Biochemist: The target is a polyketide cyclase from unclassified Streptomyces, and the binder is a 94-residue minibinder. The structures and outcomes we discuss are computed, not measured: likely, but unverified, predictions from a structural model.

Target sequence: MTTDTIAPAQPRSWTFLDKESGDPLSFTCMPGCVIRHDIVDADQKKHPDDIMCWTRPNGAPRLPVDSRGFPEDVSVLSAHIEVKPLATSMADRLPHVNLEIVEDQHIVGLDPDSLAMVIDVLARQLDALRRTRADLVRLRAEHLGQLAPEGVRR

Starting binder sequence: KKKKKKYKLIIFLYKLELFIDENPGPDSDDVVKFIKRHGKGIDSKLVDKFLKALFDGSSKKDFKDADNDEDLIEVILKAIIKAFYDLIDDEDDE

Structure prediction before any mutation:
């Protein structure tokens, strides 16, 4: 009994045409890859270095960025694991992380140590942001006290 | 420099494919918004090329003949893939 009723979405191997030679080349998809290589890569003429496999991002958080009454979902800190299966560099053939700090702004090629360093910086900055929020609350209260309708500040 | 620009274009294409795959029933307006929002930061001409390819590479018959959301998505993706590889060919020739 075949269990592959959804196999058309994510086959394991794909063929494309090498840009330089025109010869067919193949690659094997990374486990967990969600890229529709049948659509974006198969039978296309391209450099082998241009093929990427991605995992689905873990918890793609979005911020309700309020622009005066029009909240906007902005992607932040979305990360996926990437492999470039036919890259000439071994580092690119090993799994690495691409981190979207804020919408369309990526840090690419993070190995585990580099990602750990990024995580440490972000964690410290979150603490600083909490302090900024506390300062904002205090300053808003002081400012609103100066705008009180009765205006008694003598 | 060229490698970083091409890498950004490929990332854009992969993100667009994931957006279409993950959103149940996106229409052409949703795709146009994605392209306008995420494409201008990468290449100022990218948005125009993809929008032109979307309208030129897909006839009104193709959109009207789509029987469900998956057929419509396939039409949109085929037009975008063609525009993407036309753009990549232009970059490689420079």
């Amino acid at each position: 009994m075949t269990t592959d009723t959804i196999a058309p979405a994510q086959p394991r191997s794909w063929t494309f045409l090498d840009k330089e030679s025109g010869d067919p080349l193949s690659f094997t998809c990374m486990p967990g890859c969600v890229i529709r290589h049948d659509i974006v890569d198969a039978d296309q003429k391209k450099h082998p270095d241009d093929i990427m496999c991605w995992t689905r991002p873990n918890g793609a958080p979005r911020l309700p960025v309020d622009s005066r009454g029009f909240p906007e979902d902005v992607s932040v800190l979305s990360a996926h694991i990437e492999v470039k299966p036919l890259a000439t560099s071994m580092a690119d053939r090993l799994p690495h992380v691409n981190l979207e700090i804020v919408e369309d702004q990526h840090i690419v090629g993070l190995d585990p140590d580099s990602l750990a360093m990024v995580i440490d910086v972000l964690a410290r900055q979150l603490d600083a942001l909490r302090r900024t929020r506390a300062d904002l609350v205090r300053l808003r209260a002081e400012h609103l006290g100066q705008l009180a309708p009765e205006g008694v500040r003598r | 420099k060229k490698k970083k620009k091409k890498y950004k274009l490929i990332i854009f294409l992969y993100k667009l494919e994931l957006f279409i795959d993950e959103n149940p029933g996106p229409d052409s307006d949703d795709v146009v918004k994605f392209i306008k929002r995420h494409g201008k930061g990468i290449d100022s001409k990218l948005v125009d090329k993809f929008l032109k390819a979307l309208f030129d590479g897909s006839s009104k018959k193709d959109f009207k003949d789509a029987d469900n959301d998956e057929d419509l998505i396939e039409v949109i993706l085929k037009a975008i893939i063609k525009a993407f590889y036309d753009l990549i060919d232009d970059e490689d020739d420079e």

Biochemist: The first step makes two neighbouring replacements in the binder's helix 1, Glu17 to Gln and Leu18 to Phe. How does the pair fare?

Structural biologist: It is superior by the score, so both replacements go into the baseline. Glu17 packed on the target's Arg36 and Val40; Gln17 instead hydrogen-bonds to the backbone of Val34 and Arg36. Leu18 already packed on Val34, Ile35 and Trp54, and Phe18 adds Pro57. The larger aromatic side chain probably fills this nonpolar patch better, though the pair was not separated. Binder Tyr14 loses its hydrogen bond to Asp41 along the way.

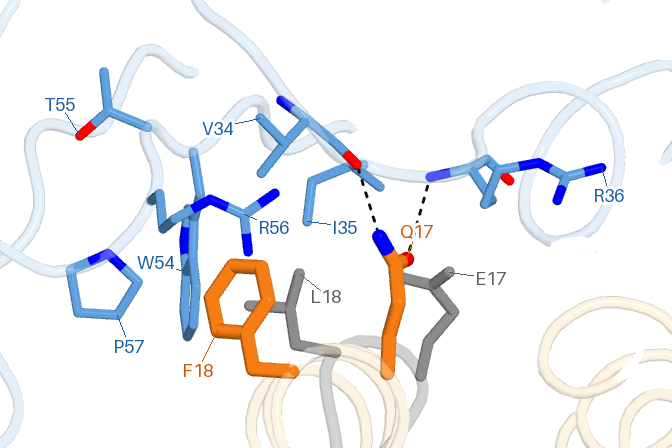
Close-up of Leu18 to Phe and Glu17 to Gln, with the old side chains gray, the new ones orange, and target residues Val34, Ile35, Arg36, Trp54, Thr55, Arg56 and Pro57 blue. Dashes in these pictures mark polar contacts in a single prediction; a bond that most other predictions lack is treated as absent in the text.

Biochemist: Next, Tyr14 in helix 1 becomes Phe, and Tyr85 in helix 5 becomes Asn. What happens?

Structural biologist: The step is predicted to be neutral, and the baseline stays as it was. Phe14 still packs on the target's Ile35, Met52 and Trp54 but gives up Tyr14's hydrogen bond to the Met52 backbone. Asn85 keeps only a hydrogen bond to Gln44, where Tyr85 also reached Val40 and Lys46. Perhaps the ring of residue 14 matters more than its hydroxyl, which Phe lacks.

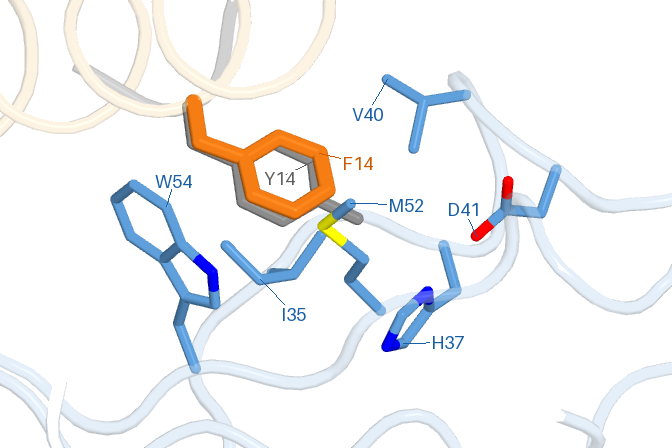
Close-up of Tyr14 to Phe, with target residues Ile35, His37, Val40, Asp41, Met52 and Trp54.

Biochemist: Now three replacements: Tyr14 to Arg and Lys15 to Phe in helix 1, and Arg37 to Leu in helix 2.

Structural biologist: Computed binding goes down sharply, and none is kept. The model no longer places the binder reliably, so the new contacts can't be read. At stake were Tyr14's packing, Lys15's salt bridges with the target's Glu100 and Asp104, and Arg37's with Glu103. Both Phe15 and Leu37 lack the positive charge those acids could pair with, a likely part of the loss.

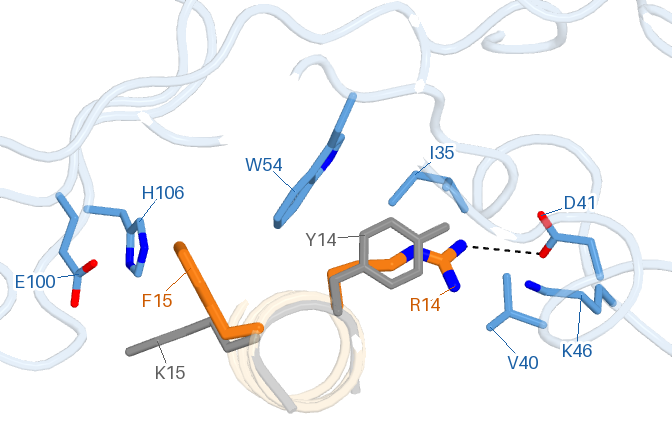
Close-up of Tyr14 to Arg and Lys15 to Phe, with target residues Ile35, Val40, Asp41, Lys46, Trp54, Glu100 and His106.

Biochemist: The next step combines Phe18 to Ala in helix 1 with Glu74 to Gln and Asp92 to His, both in helix 5.

Structural biologist: It is predicted to be strongly deleterious, so the baseline stands. Ala18 has no lasting contact with the target, whereas Phe18 packed on Val34, Ile35, Trp54 and Pro57. Gln74 nearly loses Ile39, and His92 loses Asp92's salt bridge with Lys19. Ala is probably too small to cover the patch under residue 18, but the other two changes may contribute.

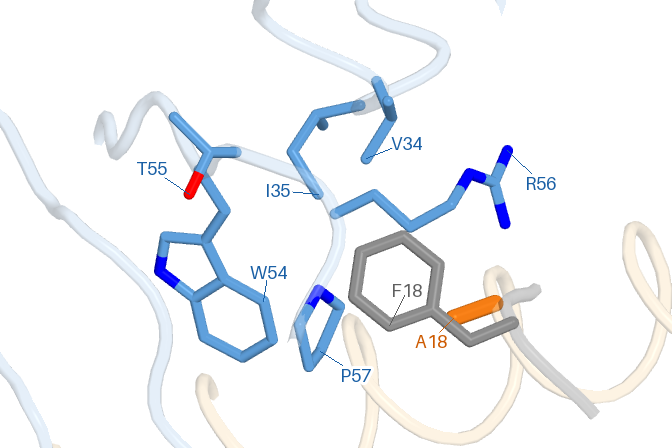
Close-up of Phe18 to Ala, with target residues Val34, Ile35, Trp54, Thr55, Arg56 and Pro57.

Biochemist: What about Arg37 to Ile in helix 2 together with Glu74 to Met in helix 5?

Structural biologist: This pair is inferior by the score and is dropped. Met74 still packs on the target's Ile39, as Glu74 did. Ile37 touches nothing steadily, while Arg37 had a salt bridge with Glu103 and a hydrogen bond to the Asp73 backbone. An uncharged side chain cannot replace that salt bridge, which may explain much of the drop. Binder His38 also loses its contacts with Glu103 and Asp104.

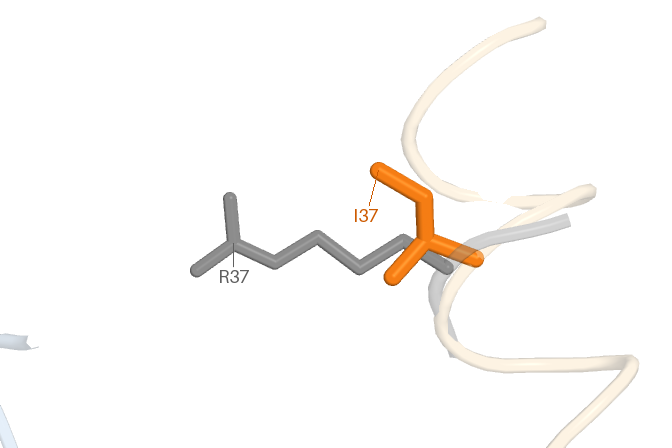
Close-up of Arg37 to Ile, with the old binder laid onto the new pose and no target residue close enough to be drawn.

Biochemist: Then Arg37 to Tyr in helix 2, with Glu70 to Tyr and Leu77 to Glu in helix 5.

Structural biologist: The combination is expected to hurt badly, and the baseline is unchanged. With no dependable pose, its contacts can't be compared. In the baseline, Arg37 pairs with the target's Glu103, Leu77 packs on Arg36 and Ile39, and Glu70 only grazes Arg36. Putting a charge where Leu77 meets Ile39 seems a poor match, but the three effects can't be separated.

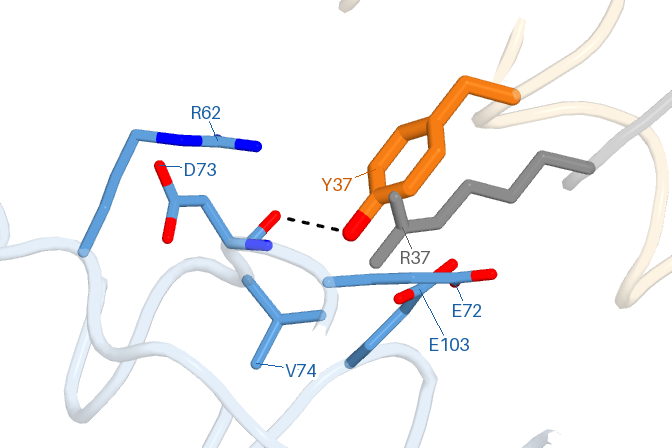
Close-up of Arg37 to Tyr, with target residues Arg62, Glu72, Asp73, Val74 and Glu103.

Biochemist: The following step changes Gln17 to Tyr and Glu22 to Leu in helix 1, and Asp92 to Asn in helix 5.

Structural biologist: Computed binding goes down, and all three are discarded. Tyr17 gains packing on the target's Val40 but keeps only one of Gln17's two backbone hydrogen bonds, the one to Arg36. Leu22 picks up packing on Arg56. Asn92, being neutral, cannot keep Asp92's salt bridge with Lys19, a plausible cost. The gains evidently don't make up for the losses.

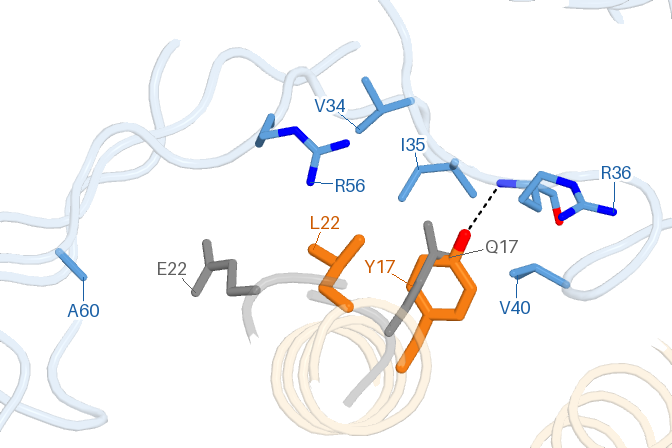
Close-up of Gln17 to Tyr and Glu22 to Leu, with target residues Val34, Ile35, Arg36, Val40, Arg56 and Ala60.

Biochemist: Now Phe18 to Leu and Asp21 to Ile in helix 1, plus Glu74 to Ala in helix 5.

Structural biologist: The set is far inferior by the score, so the baseline holds. Leu18 keeps the target's Val34, Ile35 and Trp54 but gives up Pro57. Ile21 packs on Arg36 instead of forming Asp21's salt bridge with Arg56, and Ala74 scarcely reaches Ile39. Losing a negative charge beside Arg56 probably hurts, though its share is unknown.

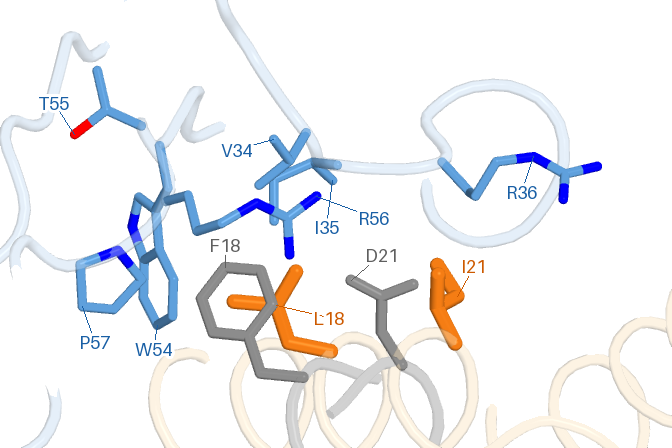
Close-up of Phe18 to Leu and Asp21 to Ile, with target residues Val34, Ile35, Arg36, Trp54, Thr55, Arg56 and Pro57.

Biochemist: Two helix 5 positions come next: Lys78 to Phe and Tyr85 to Glu.

Structural biologist: They are predicted to be strongly deleterious together, and neither is kept. Phe78 loses Lys78's packing on the target's Ile39. Glu85 has only a faint contact with Gln44, whereas Tyr85 packed on Gln44 and Lys46 and hydrogen-bonded to Lys46 and the Val40 backbone. Glu lacks Tyr's broad aromatic surface, but Asn85 was tolerated alongside Phe14, so that loss alone may not explain the result.

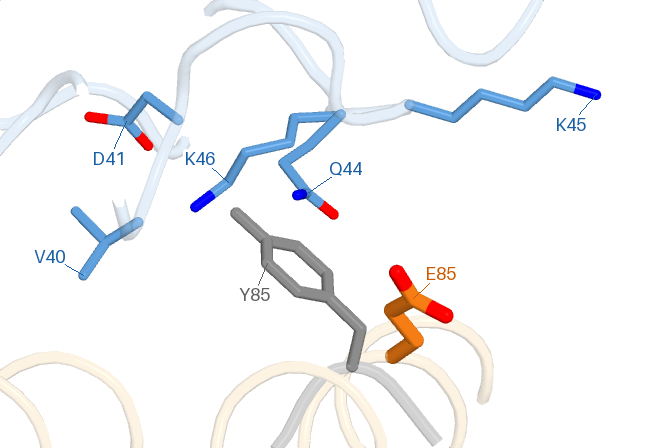
Close-up of Tyr85 to Glu, with target residues Val40, Asp41, Gln44, Lys45 and Lys46.

Biochemist: What of Leu13 to Ala in helix 1, with Ile73 to Val and Leu77 to Tyr in helix 5?

Structural biologist: Computed binding drops steeply, and the baseline remains. None of the three new side chains holds a steady contact with the target. Leu13 had packed on Val40, and Leu77 on Arg36 and Ile39; Ile73 had hardly any contact to lose. Ala13 is likely too short to reach Val40, while the bulkier Tyr77 may not fit where Leu did.

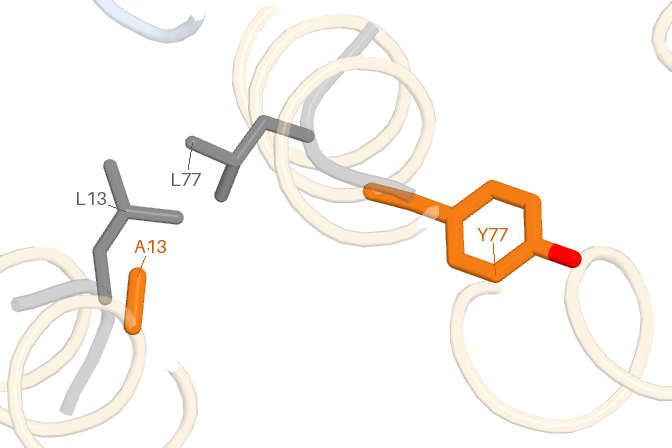
Close-up of Leu77 to Tyr and Leu13 to Ala, with the old binder laid onto the new pose and no target residue close enough to be drawn.

Biochemist: The next step takes Phe18 to Tyr in helix 1, and Lys78 to Leu and Asp89 to Ser in helix 5.

Structural biologist: This is expected to hurt a great deal, and nothing is carried forward. Tyr18 still packs on the target's Val34 and Pro57 and gains a hydrogen bond to Arg56, but it loses Ile35 and Trp54. Leu78 keeps Ile39; Ser89 all but loses Lys19, Asp89's salt-bridge partner. The added hydroxyl probably sits less well than a plain ring in this largely nonpolar patch.

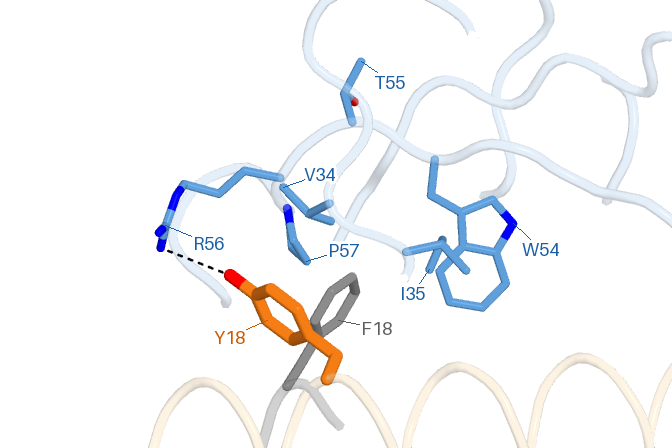
Close-up of Phe18 to Tyr, with target residues Val34, Ile35, Trp54, Thr55, Arg56 and Pro57.

Biochemist: Then Ile10 to Val and Tyr14 to Arg in helix 1, with Glu70 to Val in helix 5.

Structural biologist: The trio is predicted to be highly deleterious and is rejected. Again the model finds no trustworthy placement. In the baseline, Ile10 packs on the target's Asp50 and Met52, and Tyr14 on Ile35, Met52 and Trp54. Arg at position 14 brings a charge to a mostly nonpolar surface, a likely problem in both steps that contain it, although neither tests it alone.

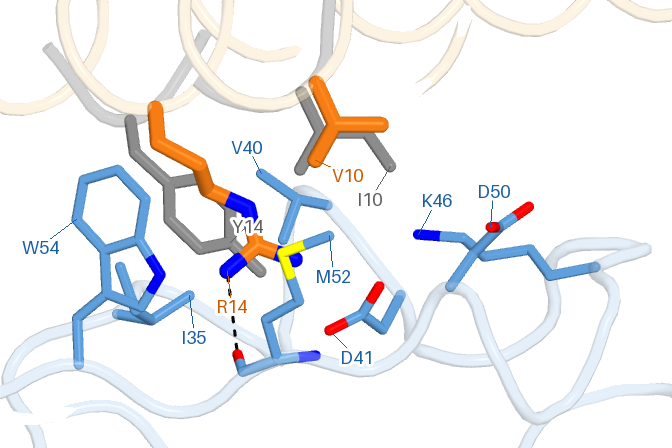
Close-up of Tyr14 to Arg and Ile10 to Val, with target residues Ile35, Val40, Asp41, Lys46, Asp50, Met52 and Trp54.

Biochemist: Now Tyr14 to Met in helix 1, with Tyr85 to Thr and Asp89 to Trp in helix 5.

Structural biologist: By the score this is much inferior, and the baseline is untouched. Met14 packs on the target's Ile35 and Trp54 but no longer on Met52. Thr85 has little more than a brush with Gln44. Trp89 packs on Lys19 and Lys46, yet without a negative charge it can't replace Asp89's salt bridge with Lys19. That swap may be costly, but three changes are mixed here.

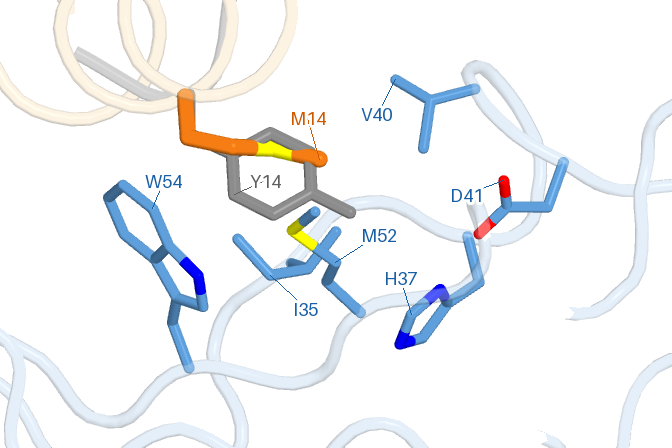
Close-up of Tyr14 to Met, with target residues Ile35, His37, Val40, Asp41, Met52 and Trp54.

Biochemist: How about Ile10 to Tyr and Phe18 to Ser in helix 1, with His38 to Asn in helix 2?

Structural biologist: Computed binding falls heavily, so all three are set aside. The pose is too uncertain to show what the new side chains do. Beforehand, Ile10 packed on the target's Asp50 and Met52, Phe18 covered its four-residue patch, and His38 hydrogen-bonded to Asp104. Ser18 is small and polar, probably a poor substitute for Phe against that patch.

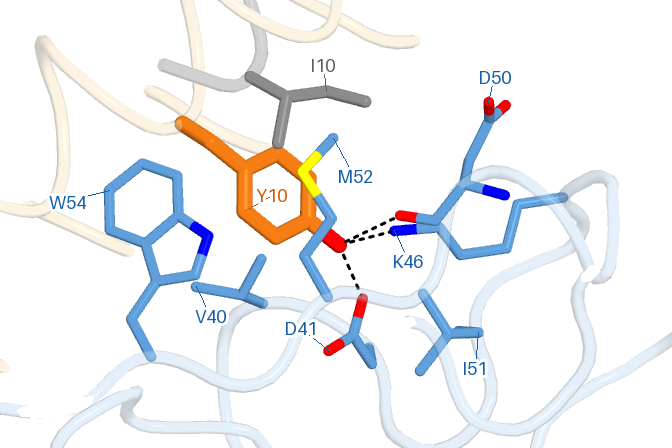
Close-up of Ile10 to Tyr, with target residues Val40, Asp41, Lys46, Asp50, Ile51, Met52 and Trp54.

Biochemist: The next step has Tyr14 to His and Asp21 to His in helix 1, and Arg37 to Gln in helix 2.

Structural biologist: It is predicted to be severely deleterious, leaving the baseline in place. His14 still packs on the target's Ile35, Met52 and Trp54, but loses the hydrogen bond to the Met52 backbone. His21 packs on Arg36 and gives up the salt bridge with Arg56. Gln37 keeps a hydrogen bond to Glu103 but, being neutral, no salt bridge. Losing two charge pairs is a reasonable explanation, not a proven one.

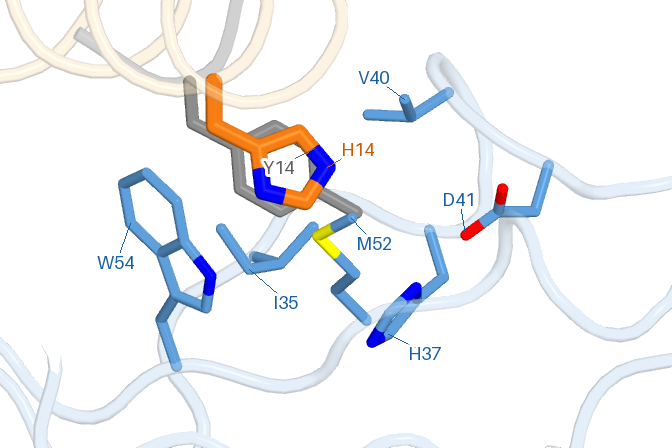
Close-up of Tyr14 to His, with target residues Ile35, His37, Val40, Asp41, Met52 and Trp54.

Biochemist: Phe18 changes again, to Ile, this time with His38 to Asn in helix 2.

Structural biologist: The pair is far inferior by the score and goes no further. Ile18 packs on the same four target residues as Phe18, so that contact list doesn't explain the fall. Asn38 only just meets Asp104 and loses Glu103. Elsewhere, the binder's Asp21 and Arg37 lose salt bridges with Arg56 and Glu103. Ile lacks an aromatic ring, which may matter beside Trp54.

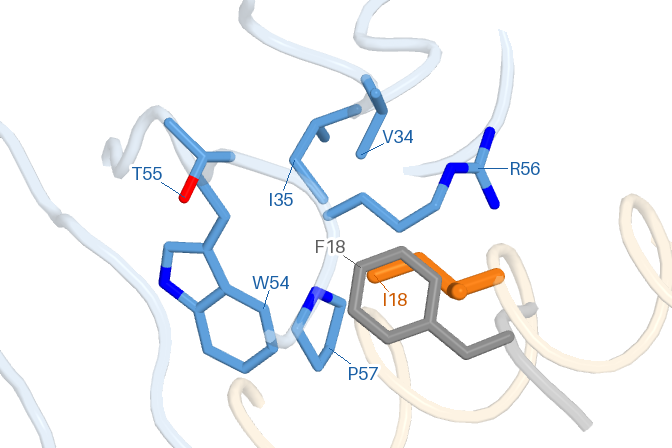
Close-up of Phe18 to Ile, with target residues Val34, Ile35, Trp54, Thr55, Arg56 and Pro57.

Biochemist: Next come Ile11 to Glu in helix 1, Gly41 to Lys in helix 2, and Ser58 to Val in a loop.

Structural biologist: Computed binding goes up, and all three join the baseline. Glu11 keeps Ile11's packing on the target's Trp54 and adds a hydrogen bond to His106. Lys41 forms a salt bridge with Asp104, where Gly41 made no contact, while Lys15 loses its own bridge to that residue. Val58, like Ser58, touches nothing. The new polar and charged contacts likely help, but credit can't be divided.

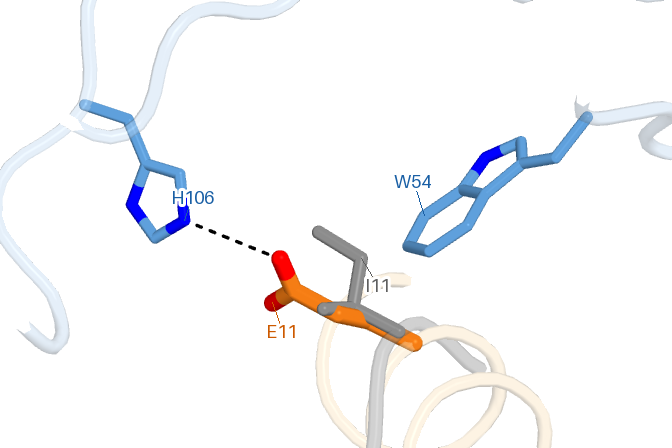
Close-up of Ile11 to Glu, with target residues Trp54 and His106.

Biochemist: From that baseline, Asp21 becomes Glu and Glu22 becomes Asp in helix 1, and Gly57 becomes Ala in helix 3.

Structural biologist: The step is expected to hurt, so the baseline keeps Asp21, Glu22 and Gly57. Glu21 retains the salt bridge with the target's Arg56, and Asp22 adds another to the same residue. Ala57, like Gly57, makes no contact. Meanwhile, the binder's Leu77 loses Arg36 and Lys78 loses Ile39. Those losses may contribute, but the contacts don't clearly account for the result.

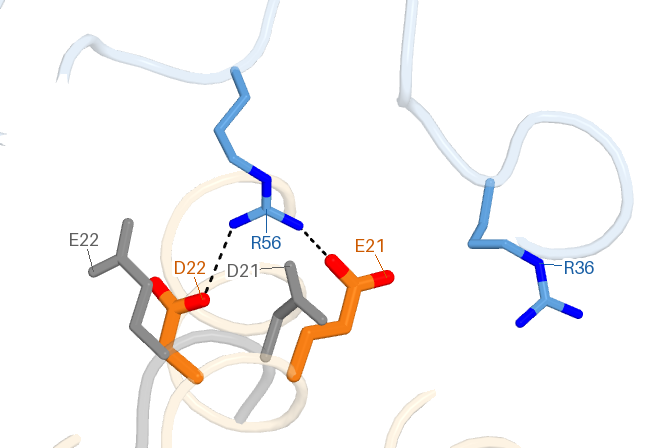
Close-up of Asp21 to Glu and Glu22 to Asp, with target residues Arg36 and Arg56.

Biochemist: Which design stands as the overall best?

Structural biologist: The one carrying Ile11 to Glu, Glu17 to Gln, Leu18 to Phe, Gly41 to Lys and Ser58 to Val. It is far superior to the start by the score.

Final binder sequence: KKKKKKYKLIEFLYKLQFFIDENPGPDSDDVVKFIKRHGKKIDSKLVDKFLKALFDGVSKKDFKDADNDEDLIEVILKAIIKAFYDLIDDEDDE

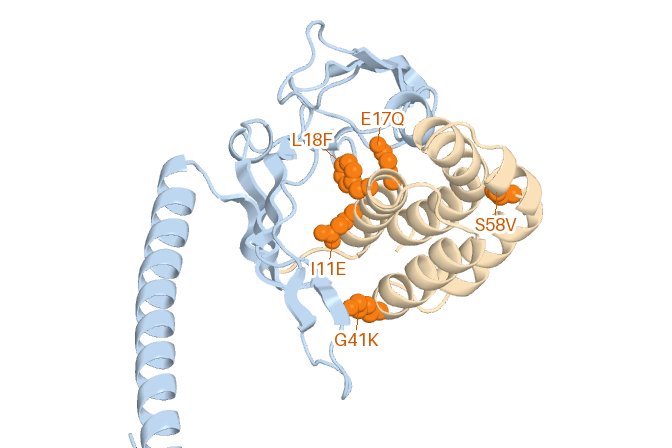
The whole final complex, with the target pale blue, the binder pale orange, and the side chains that differ from the start shown as orange spheres.

Biochemist: So what does this target want from a binder?

Structural biologist: The predictions favor a helix 1 that lays nonpolar side chains on the target's central surface. Phe18 is the clearest case: Ala, Leu, Tyr, Ser and Ile all appear in much weaker designs, though always with other changes. At position 14 an aromatic ring looks useful, and Phe is tolerated; but His fails in its combination, so a ring alone may not suffice. Ile10 and Leu13 supply further packing on Met52 and Val40.

Biochemist: And around that core?

Structural biologist: Charge and polarity matched to the target. The predictions favor Gln17 at the Val34 and Arg36 backbone, Glu11 by His106, and Asp21 by Arg56. Positive side chains at 15, 37 and 41 suit the acidic Glu72, Glu100, Glu103 and Asp104. On helix 5, Leu77 suits Ile39, and Asp89 and Asp92 suit Lys19. Tyr85 makes many contacts, but its need is less certain, since Asn was tolerated.

Biochemist: What should a designer avoid?

Structural biologist: The predictions disfavor shrinking Phe18 or making it polar, placing Arg at 14, and neutralizing Arg37, Asp89 or Asp92. They also caution against counting contacts: Ile18 kept Phe18's partners and Asp22 gained a salt bridge, yet both designs fell. Most steps mixed several replacements, so these are leanings to test one at a time, not rules.